# Minibinder interface with flagellar FliJ

## The starting design

The target is the flagellar FliJ protein of a Syntrophomonadaceae bacterium, and the binder is a 90-residue minibinder.

Target sequence: MNRFKFRLQTPYDLASWREKQAKQELREKQMVYDREEECLNEKLAGMRSLIDEERSLQGKNVSIDNMVMLKELQNLSKAVVQLQTEVVKQALTELEESRHELKEVSREKKSMEKLRERRYARYLYECQWREQSAIDEAAVTGFWRKHNGST

Starting binder sequence: MEEIKKKIIELIKRLFKELETPEAKEFAEELDKELSDEEKLEIVQEAKEELKDDLDKPDQRIFDRMYDMLKDVVKSEKKKKKKSFLDEFF

Co-folded model of the target and the binder:
């Protein structure tokens, strides 16, 4: 049986390589998103802690100037949370873009796999046809030799 | 985040000015120098130890929160720079 040759092997190998690269990028973007979300949770906990600190200082002997400083620190904490929220949103957008890219390249690889499967099935059918034709031709040739050789 | 770090430093310097001690004034002057974020954290941490007896407990708690916030902001920027470098490398 002759070796099966898939004429689109190089585009198939390229599609496989692209899928591998897209999977790696997805893992990296997922790690970035997870880290930035954890950072946001830490910033939120810090903001909550400052709110709790103000509550615990109510009615104590703290100068008005120092309570103003604590309030300003709370406002800065809110700004930090807002900035980190935008970082998380950007990381999510990039993660979703990587997911979309992986879906697209996986679809292309799957199309190439299905095409390869169809070509291999055709190749096998053609091999069976050629083998059957050679068997039929050998039987006919042997029949002629047997009958023509008696004269 | 750079503006936020500047505002935290200004709050810390304002607290030092309220103390009116020579040590607090010196720390405030050191923070006016052109320093890295790590150097600023070291100065504030040293001031926290040197000035703790000059601050009553409520003010110490406010100062601790200022330091904690500055430290967290600097740490977060350091993590992001390290991650960006690795992403670029790989």
């Amino acid at each position: 049986m002759n070796r099966f040759k898939f004429r689109l092997q190089t585009p198939y190998d390229l599609a496989s390589w692209r899928e591998k690269q897209a999977k790696q990028e997805l893992r990296e973007k997922q790690m970035v998103y997870d880290r930035e979300e954890e950072c946001l949770n830490e910033k939120l906990a810090g903001m909550r802690s400052l709110i709790d600190e103000e509550r615990s200082l109510q009615g104590k002997n703290v100068s008005i100037d120092n309570m103003v400083m604590l309030k300003e620190l709370q406002n800065l904490s809110k700004a930090v949370v807002q900035l980190q929220t935008e970082v998380v949103k950007q990381a999510l957008t990039e993660l979703e873009e990587s997911r979309h890219e992986l879906k697209e390249v996986s679809r292309e690889k799957k199309s190439m796999e299905k095409l390869r499967e169809r070509r291999y099935a055709r190749y096998l059918y053609e091999c069976q046809w050629r083998e059957q034709s050679a068997i039929d031709e050998a039987a006919v040739t042997g029949f002629w030799r047997k009958h023509n050789g008696s004269t | 985040m750079e503006e936020i770090k500047k505002k935290i430093i200004e709050l810390i310097k304002r607290l030092f000015k309220e103390l009116e001690t020579p040590e607090a004034k010196e720390f405030a002057e050191e923070l006016d120098k052109e320093l890295s974020d790590e150097e600023k954290l070291e100065i504030v941490q040293e001031a926290k130890e040197e000035l703790k007896d000059d601050l009553d407990k409520p003010d110490q708690r406010i100062f601790d929160r200022m330091y904690d916030m500055l430290k967290d902001v600097v740490k977060s920027e350091k993590k992001k720079k390290k991650k960006s470098f690795l992403d670029e490398f790989f």

All structures and outcomes here are computed, with each swap's effect inferred from a predicted complex rather than measured.

The binder rests on a helical stretch of the target using its helices 1 and 4. In helix 1, Ile4, Lys7, Leu11, Arg14 and Leu15 cover a largely nonpolar strip from target Met69 to Val80. In helix 4, Ile62, Met66 and Met69 meet the same strip and nearby leucines, while polar side chains reach target Lys43, Ser49, Glu53 and Asn66. Both chains have a Met69.

## Helix 1 and the nonpolar strip

Trial 1 is R14M, at a binder arginine that lies against target Met69. Following this swap, the binder is predicted to bind far more weakly. No reliable pose emerges, so there are no new contacts to read. Methionine keeps a long chain but lacks a polar tip, which this position may need. The swap is dropped.

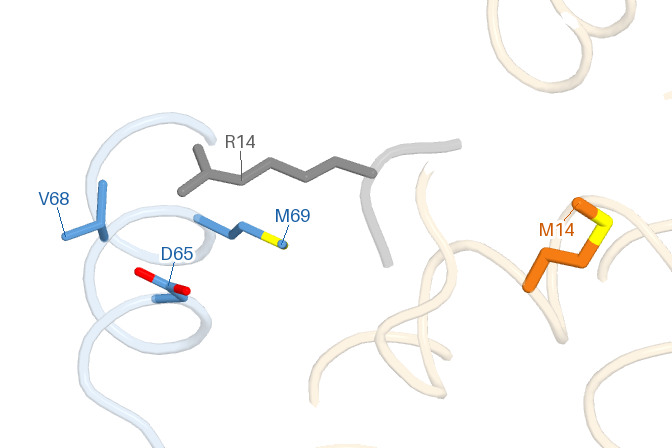
R14M laid onto the earlier pose near target Asp65, Val68 and Met69, with the old side chain gray, the new one orange and target residues blue. Dashes in these pictures mark polar contacts in a single prediction; a bond that most other predictions lack is treated as absent in the text.

Trial 2, E18M, replaces a binder glutamate that sits near the like charge of target Asp65. With E18M in place, predicted binding is about the same as for the best design so far. Met18 packs against target Asp65 and Met69, and binder Ile62 also reaches that methionine. However, binder Met66 loses it, and binder Arg61 loses packing on target Glu53 and its hydrogen bond to target Ser56. Gains and losses may cancel, and the swap is not kept.

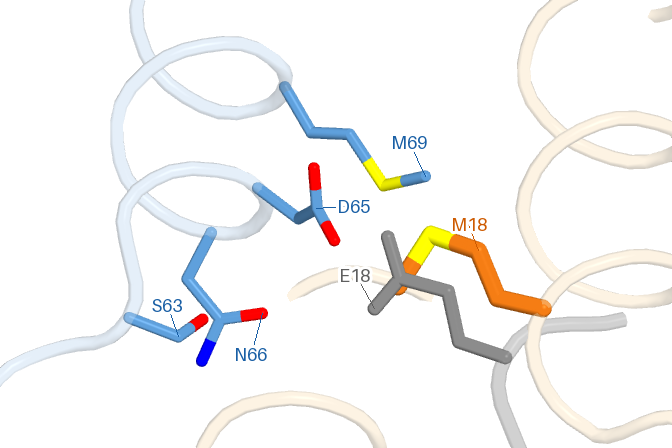
E18M with target Ser63, Asp65, Asn66 and Met69.

Trial 3 combines I4L/I8L/R61L. Binder Ile4 touches target Ala79 and Val80, Ile8 grazes target Leu73 and Leu76, and Arg61 has a salt bridge to target Glu53 and a hydrogen bond to Ser56. Together, the swaps push predicted binding downward. Leu4 shifts to target Val80 and Leu83, Leu8 settles on Leu76, and Leu61 hardly reaches Glu53. Binder Ser76 also loses its hydrogen bond to target Lys43. The altered packing may not repay the lost polar contacts, but no single swap can be blamed, and none is kept.

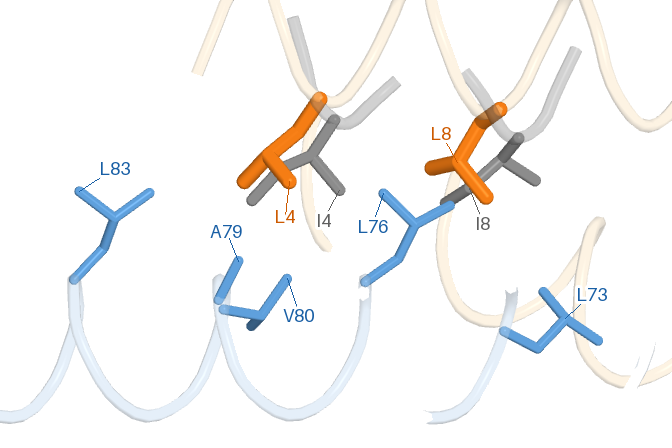
I4L/I8L with target Leu73, Leu76, Ala79, Val80 and Leu83.

Trial 4, E18F, returns to the binder glutamate beside target Asp65. Swapping in phenylalanine is expected to leave a weaker binder. Phe18 finds no lasting contact with the target, perhaps because a rigid ring cannot settle where flexible methionine can. Removing the like charge has not helped with either replacement, and Glu18 stays.

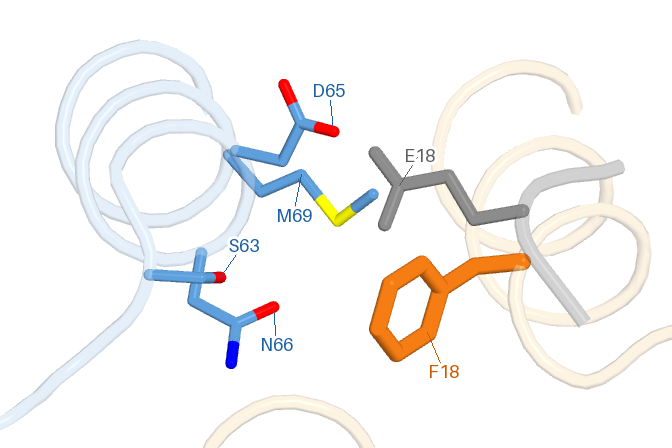
E18F with target Ser63, Asp65, Asn66 and Met69.

Trial 5 is I4W, where the binder's isoleucine rests on target Ala79 and Val80. Built from the best design so far, this variant is predicted to be by far the weaker binder. It has no dependable pose. The indole ring is plausibly too bulky for the spot, and the swap is discarded.

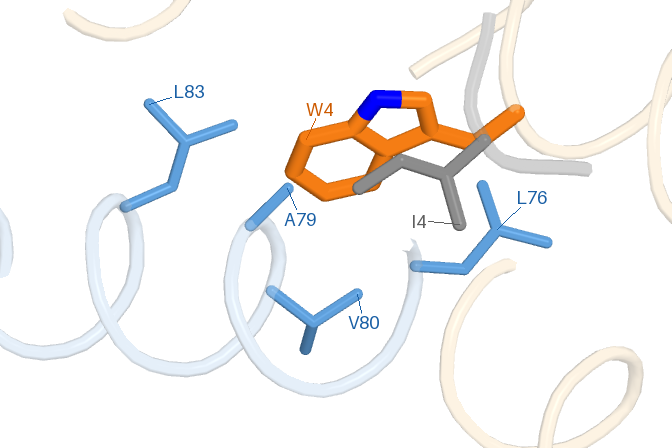
I4W with target Leu76, Ala79, Val80 and Leu83.

## Around target Glu53 and Met69

Trial 6 tests R61L alone, replacing the binder arginine that pairs with target Glu53 and hydrogen-bonds to Ser56. Grafting it onto the best design so far leaves the modelled grip essentially unchanged. Leu61 packs on target Glu53, as does binder Arg65. The salt bridge seems dispensable, as exposed ones often are, and the decline in trial 3 probably involves the helix 1 swaps. Arg61 stays.

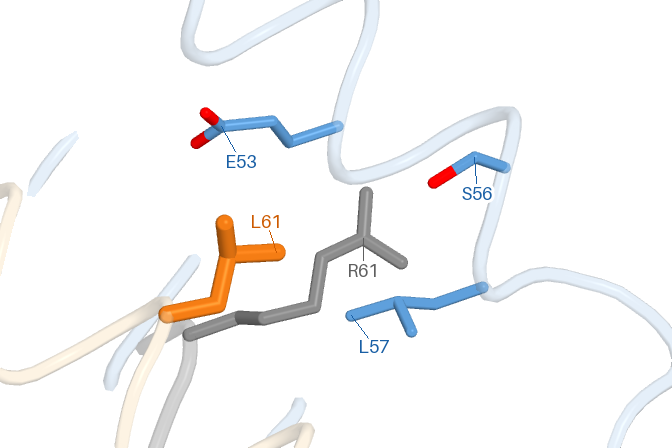
R61L with target Glu53, Ser56 and Leu57.

Trial 7, R14E, reverses the charge of the binder residue lying on target Met69. Following the swap, predicted binding is weaker. Glu14 only brushes that methionine. The binder's hydrogen bonds to target Ser56 and Lys43 disappear, as does binder Met69's contact with target Leu73. Arginine's reach and charge may suit a patch flanked by acidic target Asp65 and Glu72, though charge alone cannot explain why methionine fares worse than glutamate. Arg14 stays.

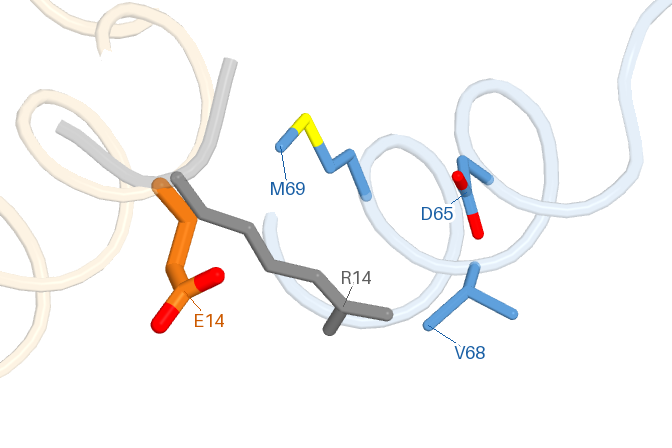
R14E with target Asp65, Val68 and Met69.

Trial 8 is R65M, at a binder arginine that hydrogen-bonds to target Ser49 and packs on Leu50. With methionine in place, computed binding roughly matches the best design so far. Met65 lies on target Leu50 and Glu53, while binder Arg61 lets go of target Ser56. Packing can apparently stand in for the bond to Ser49, but the swap is not carried forward.

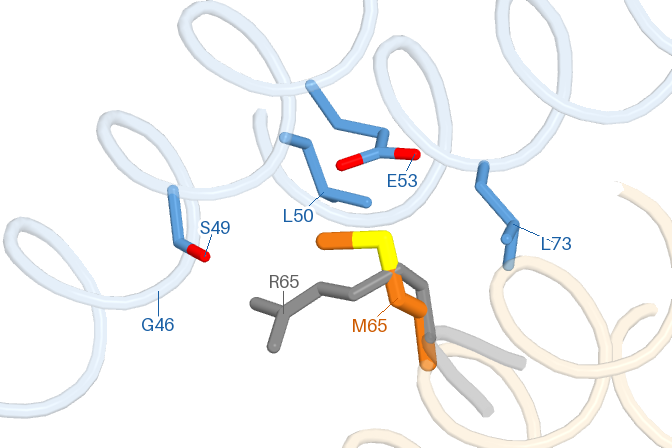
R65M with target Gly46, Ser49, Leu50, Glu53 and Leu73.

Trial 9 joins L11K/D59E/R65M. Binder Leu11 packs on target Met69, Glu72 and Leu73, Asp59 hydrogen-bonds to target Asn66, and Arg65 meets target Ser49 and Leu50. Overall, the set lowers predicted binding. Lys11 forms a salt bridge with target Glu72 and touches Leu76, but gives up Met69 and Leu73. Glu59 scarcely reaches target Asn66, and Met65 covers target Ser49, Leu50 and Glu53. Binder Asp72 gains a salt bridge to target Lys43, while binder Met69 loses target Leu73. Putting a charge on the nonpolar strip is a plausible cause, although L11K is not isolated. The set is dropped.

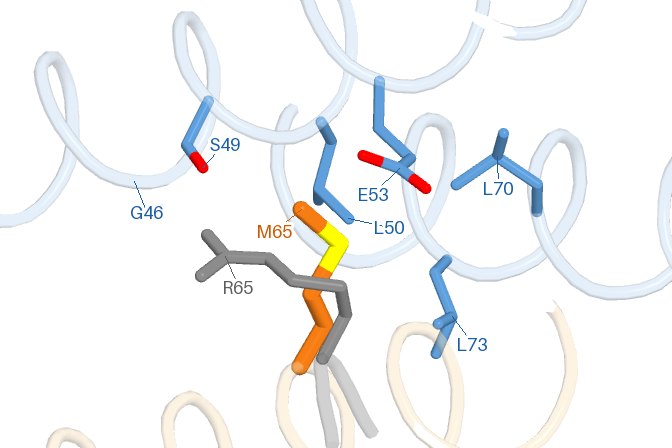
R65M from the combined variant, with target Gly46, Ser49, Leu50, Glu53, Leu70 and Leu73.

## Around target Leu76 and Val80

Trial 10, I4A, shortens the binder side chain on target Ala79 and Val80. Swapping in alanine is predicted to weaken binding. Ala4 touches target Leu76 instead. Target Glu42 gains a salt bridge with binder Lys75 but also sits near the like charge of binder Asp72. With both alanine and tryptophan faring poorly, position 4 seems to need a medium-sized nonpolar side chain, and Ile4 stays.

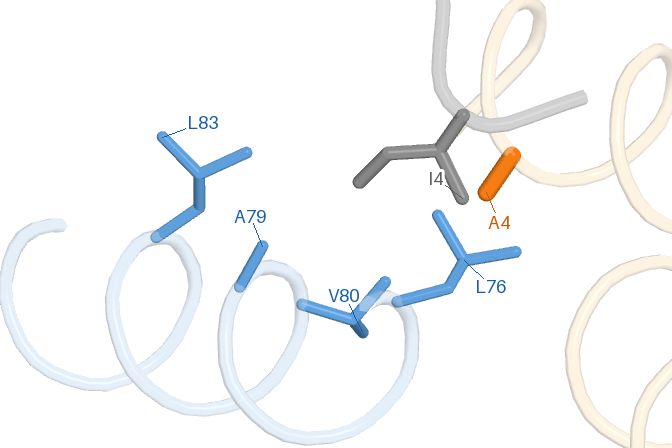
I4A with target Leu76, Ala79, Val80 and Leu83.

Trial 11 is R14Y/M69A/K83N. Binder Arg14 lies on target Met69, binder Met69 covers target Leu73, Leu76 and Ser77, and binder Lys83 touches target Val32 and the like-charged Arg35. This variant is predicted to bind much more weakly than the best design so far. No trustworthy pose is found. Losing Arg14 is costly in the earlier trials, and alanine at 69 could leave a gap, but the effects cannot be separated. All are discarded.

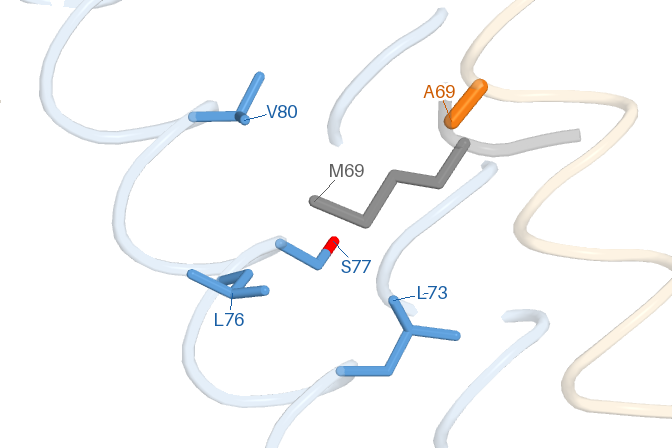
M69A laid onto the earlier pose, with target Leu73, Leu76, Ser77 and Val80.

## Along helix 4

Trial 12 is R65F/M69L/K83R. Binder Arg65 meets target Ser49 and Leu50, binder Met69 meets target Leu73, Leu76 and Ser77, and Lys83 sits by target Val32 and Arg35. Grafting these swaps onto the best design so far improves its predicted grip. Phe65 spreads across target Ser49, Leu50 and Glu53, Leu69 keeps Leu76 and Ser77, and Arg83 forms a salt bridge with Glu36. Binder Asp72 pairs with target Lys43, while binder Arg61 loses target Ser56. The broad ring and new charge pairs may contribute, but no swap earns the credit alone. All three are carried forward.

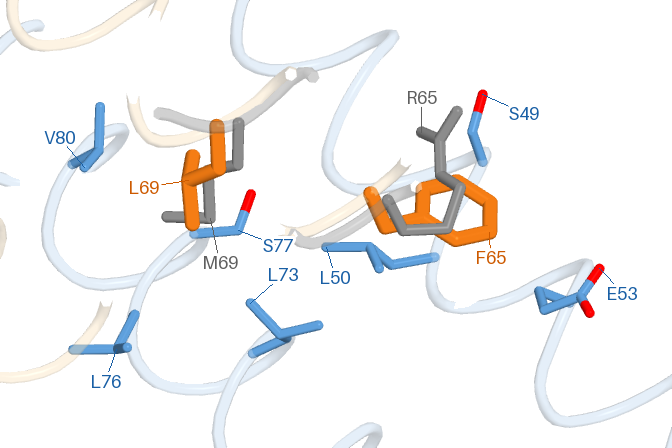
R65F/M69L with target Ser49, Leu50, Glu53, Leu73, Leu76, Ser77 and Val80.

Trial 13, D59E, lengthens the binder side chain that hydrogen-bonds to target Asn66. Following the swap, the binder is predicted to bind more strongly. Glu59 keeps the bond, while binder Pro58 gains target Leu57 and binder Leu69 gains target Leu73. The extra methylene may let the helix settle without breaking the bond. Context seems to matter, since Glu59 hardly reaches Asn66 in the weaker combination of trial 9. The swap is kept.

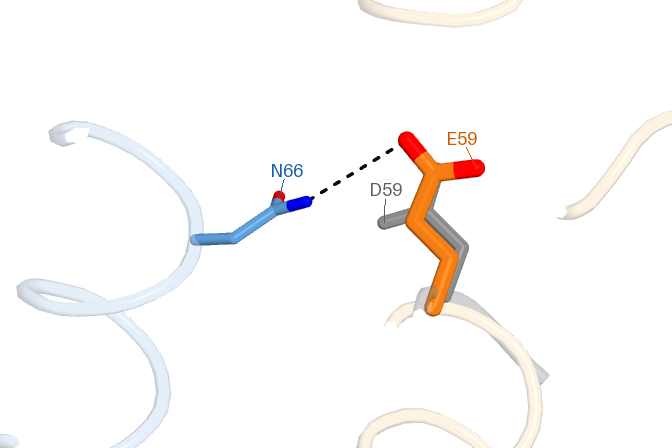
D59E with target Asn66.

Trial 14 is I62L, at a binder isoleucine that now packs only on target Asn66. With leucine in place, predicted binding is stronger than for the best design so far. Leu62 adds target Met69 and Leu70, though binder Pro58 loses target Val62. Leucine branches farther from the backbone, which probably helps it reach these nonpolar side chains. The swap is kept.

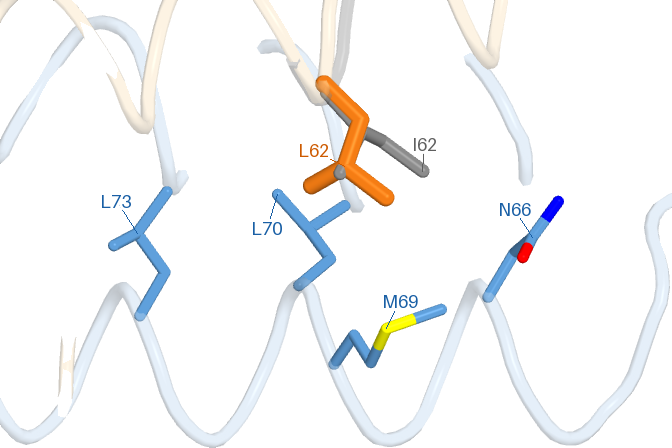
I62L with target Asn66, Met69, Leu70 and Leu73.

Trial 15, R83K, restores lysine where the binder's arginine pairs with target Glu36 and sits near Arg35. In effect, the swap moves predicted binding neither way. Lys83 loses the salt bridge and just grazes target Val32. This suggests that the gain in trial 12 owes more to positions 65 and 69, singly or together. Arg83 stays.

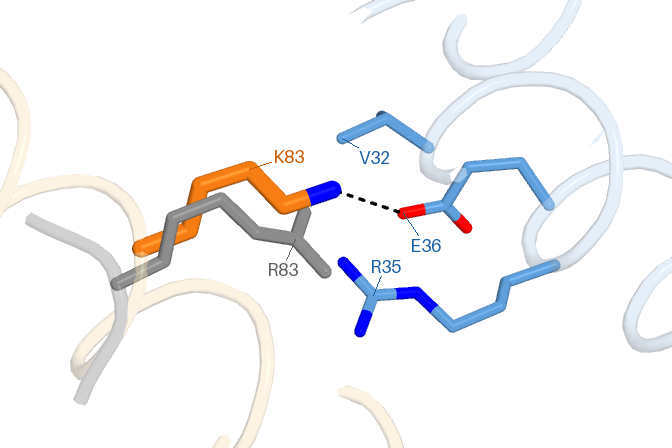
R83K with target Val32, Arg35 and Glu36.

## What the target wants

The best design overall comes from trial 14 and carries D59E/I62L/R65F/M69L/K83R. Its modelled interface is confident, and it is predicted to bind far better than the start.

Final binder sequence: MEEIKKKIIELIKRLFKELETPEAKEFAEELDKELSDEEKLEIVQEAKEELKDDLDKPEQRLFDFMYDLLKDVVKSEKKKKKRSFLDEFF

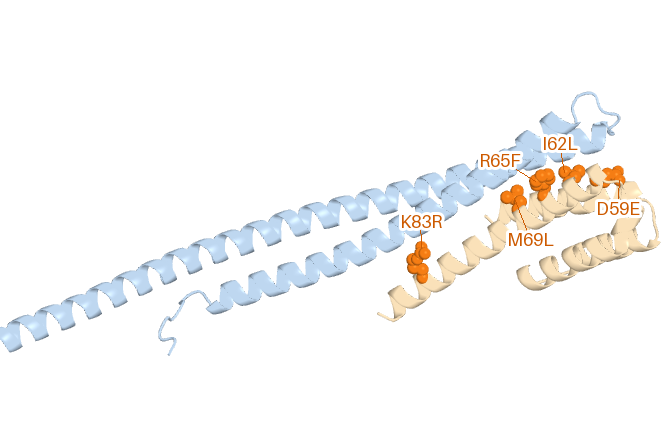
The final complex, with the target pale blue, the binder pale orange and side chains that differ from the start as orange spheres.

The predictions favor close nonpolar packing along the target strip from Met69 to Val80. On binder helix 1, that means isoleucine at 4 and leucine at 11, with arginine at 14, which in the final model lies on target Met69 and forms a salt bridge with Glu72.

On helix 4, they favor leucine at 62 against target Met69 and Leu70, and glutamate at 59 bonded to target Asn66. Phe65 over target Leu50 and Leu69 over target Leu73 and Leu76 are supported as part of a set. Binder Met66 adds packing and binder Asp72 and Ser76 hold target Lys43, though these positions are never varied.

The salt bridges from binder positions 61 and 83 appear optional, and relieving the like charge at 18 brings no predicted gain. The predictions argue against replacing Arg14, a very small or very large residue at 4, phenylalanine at 18 and, less certainly, a charge at 11.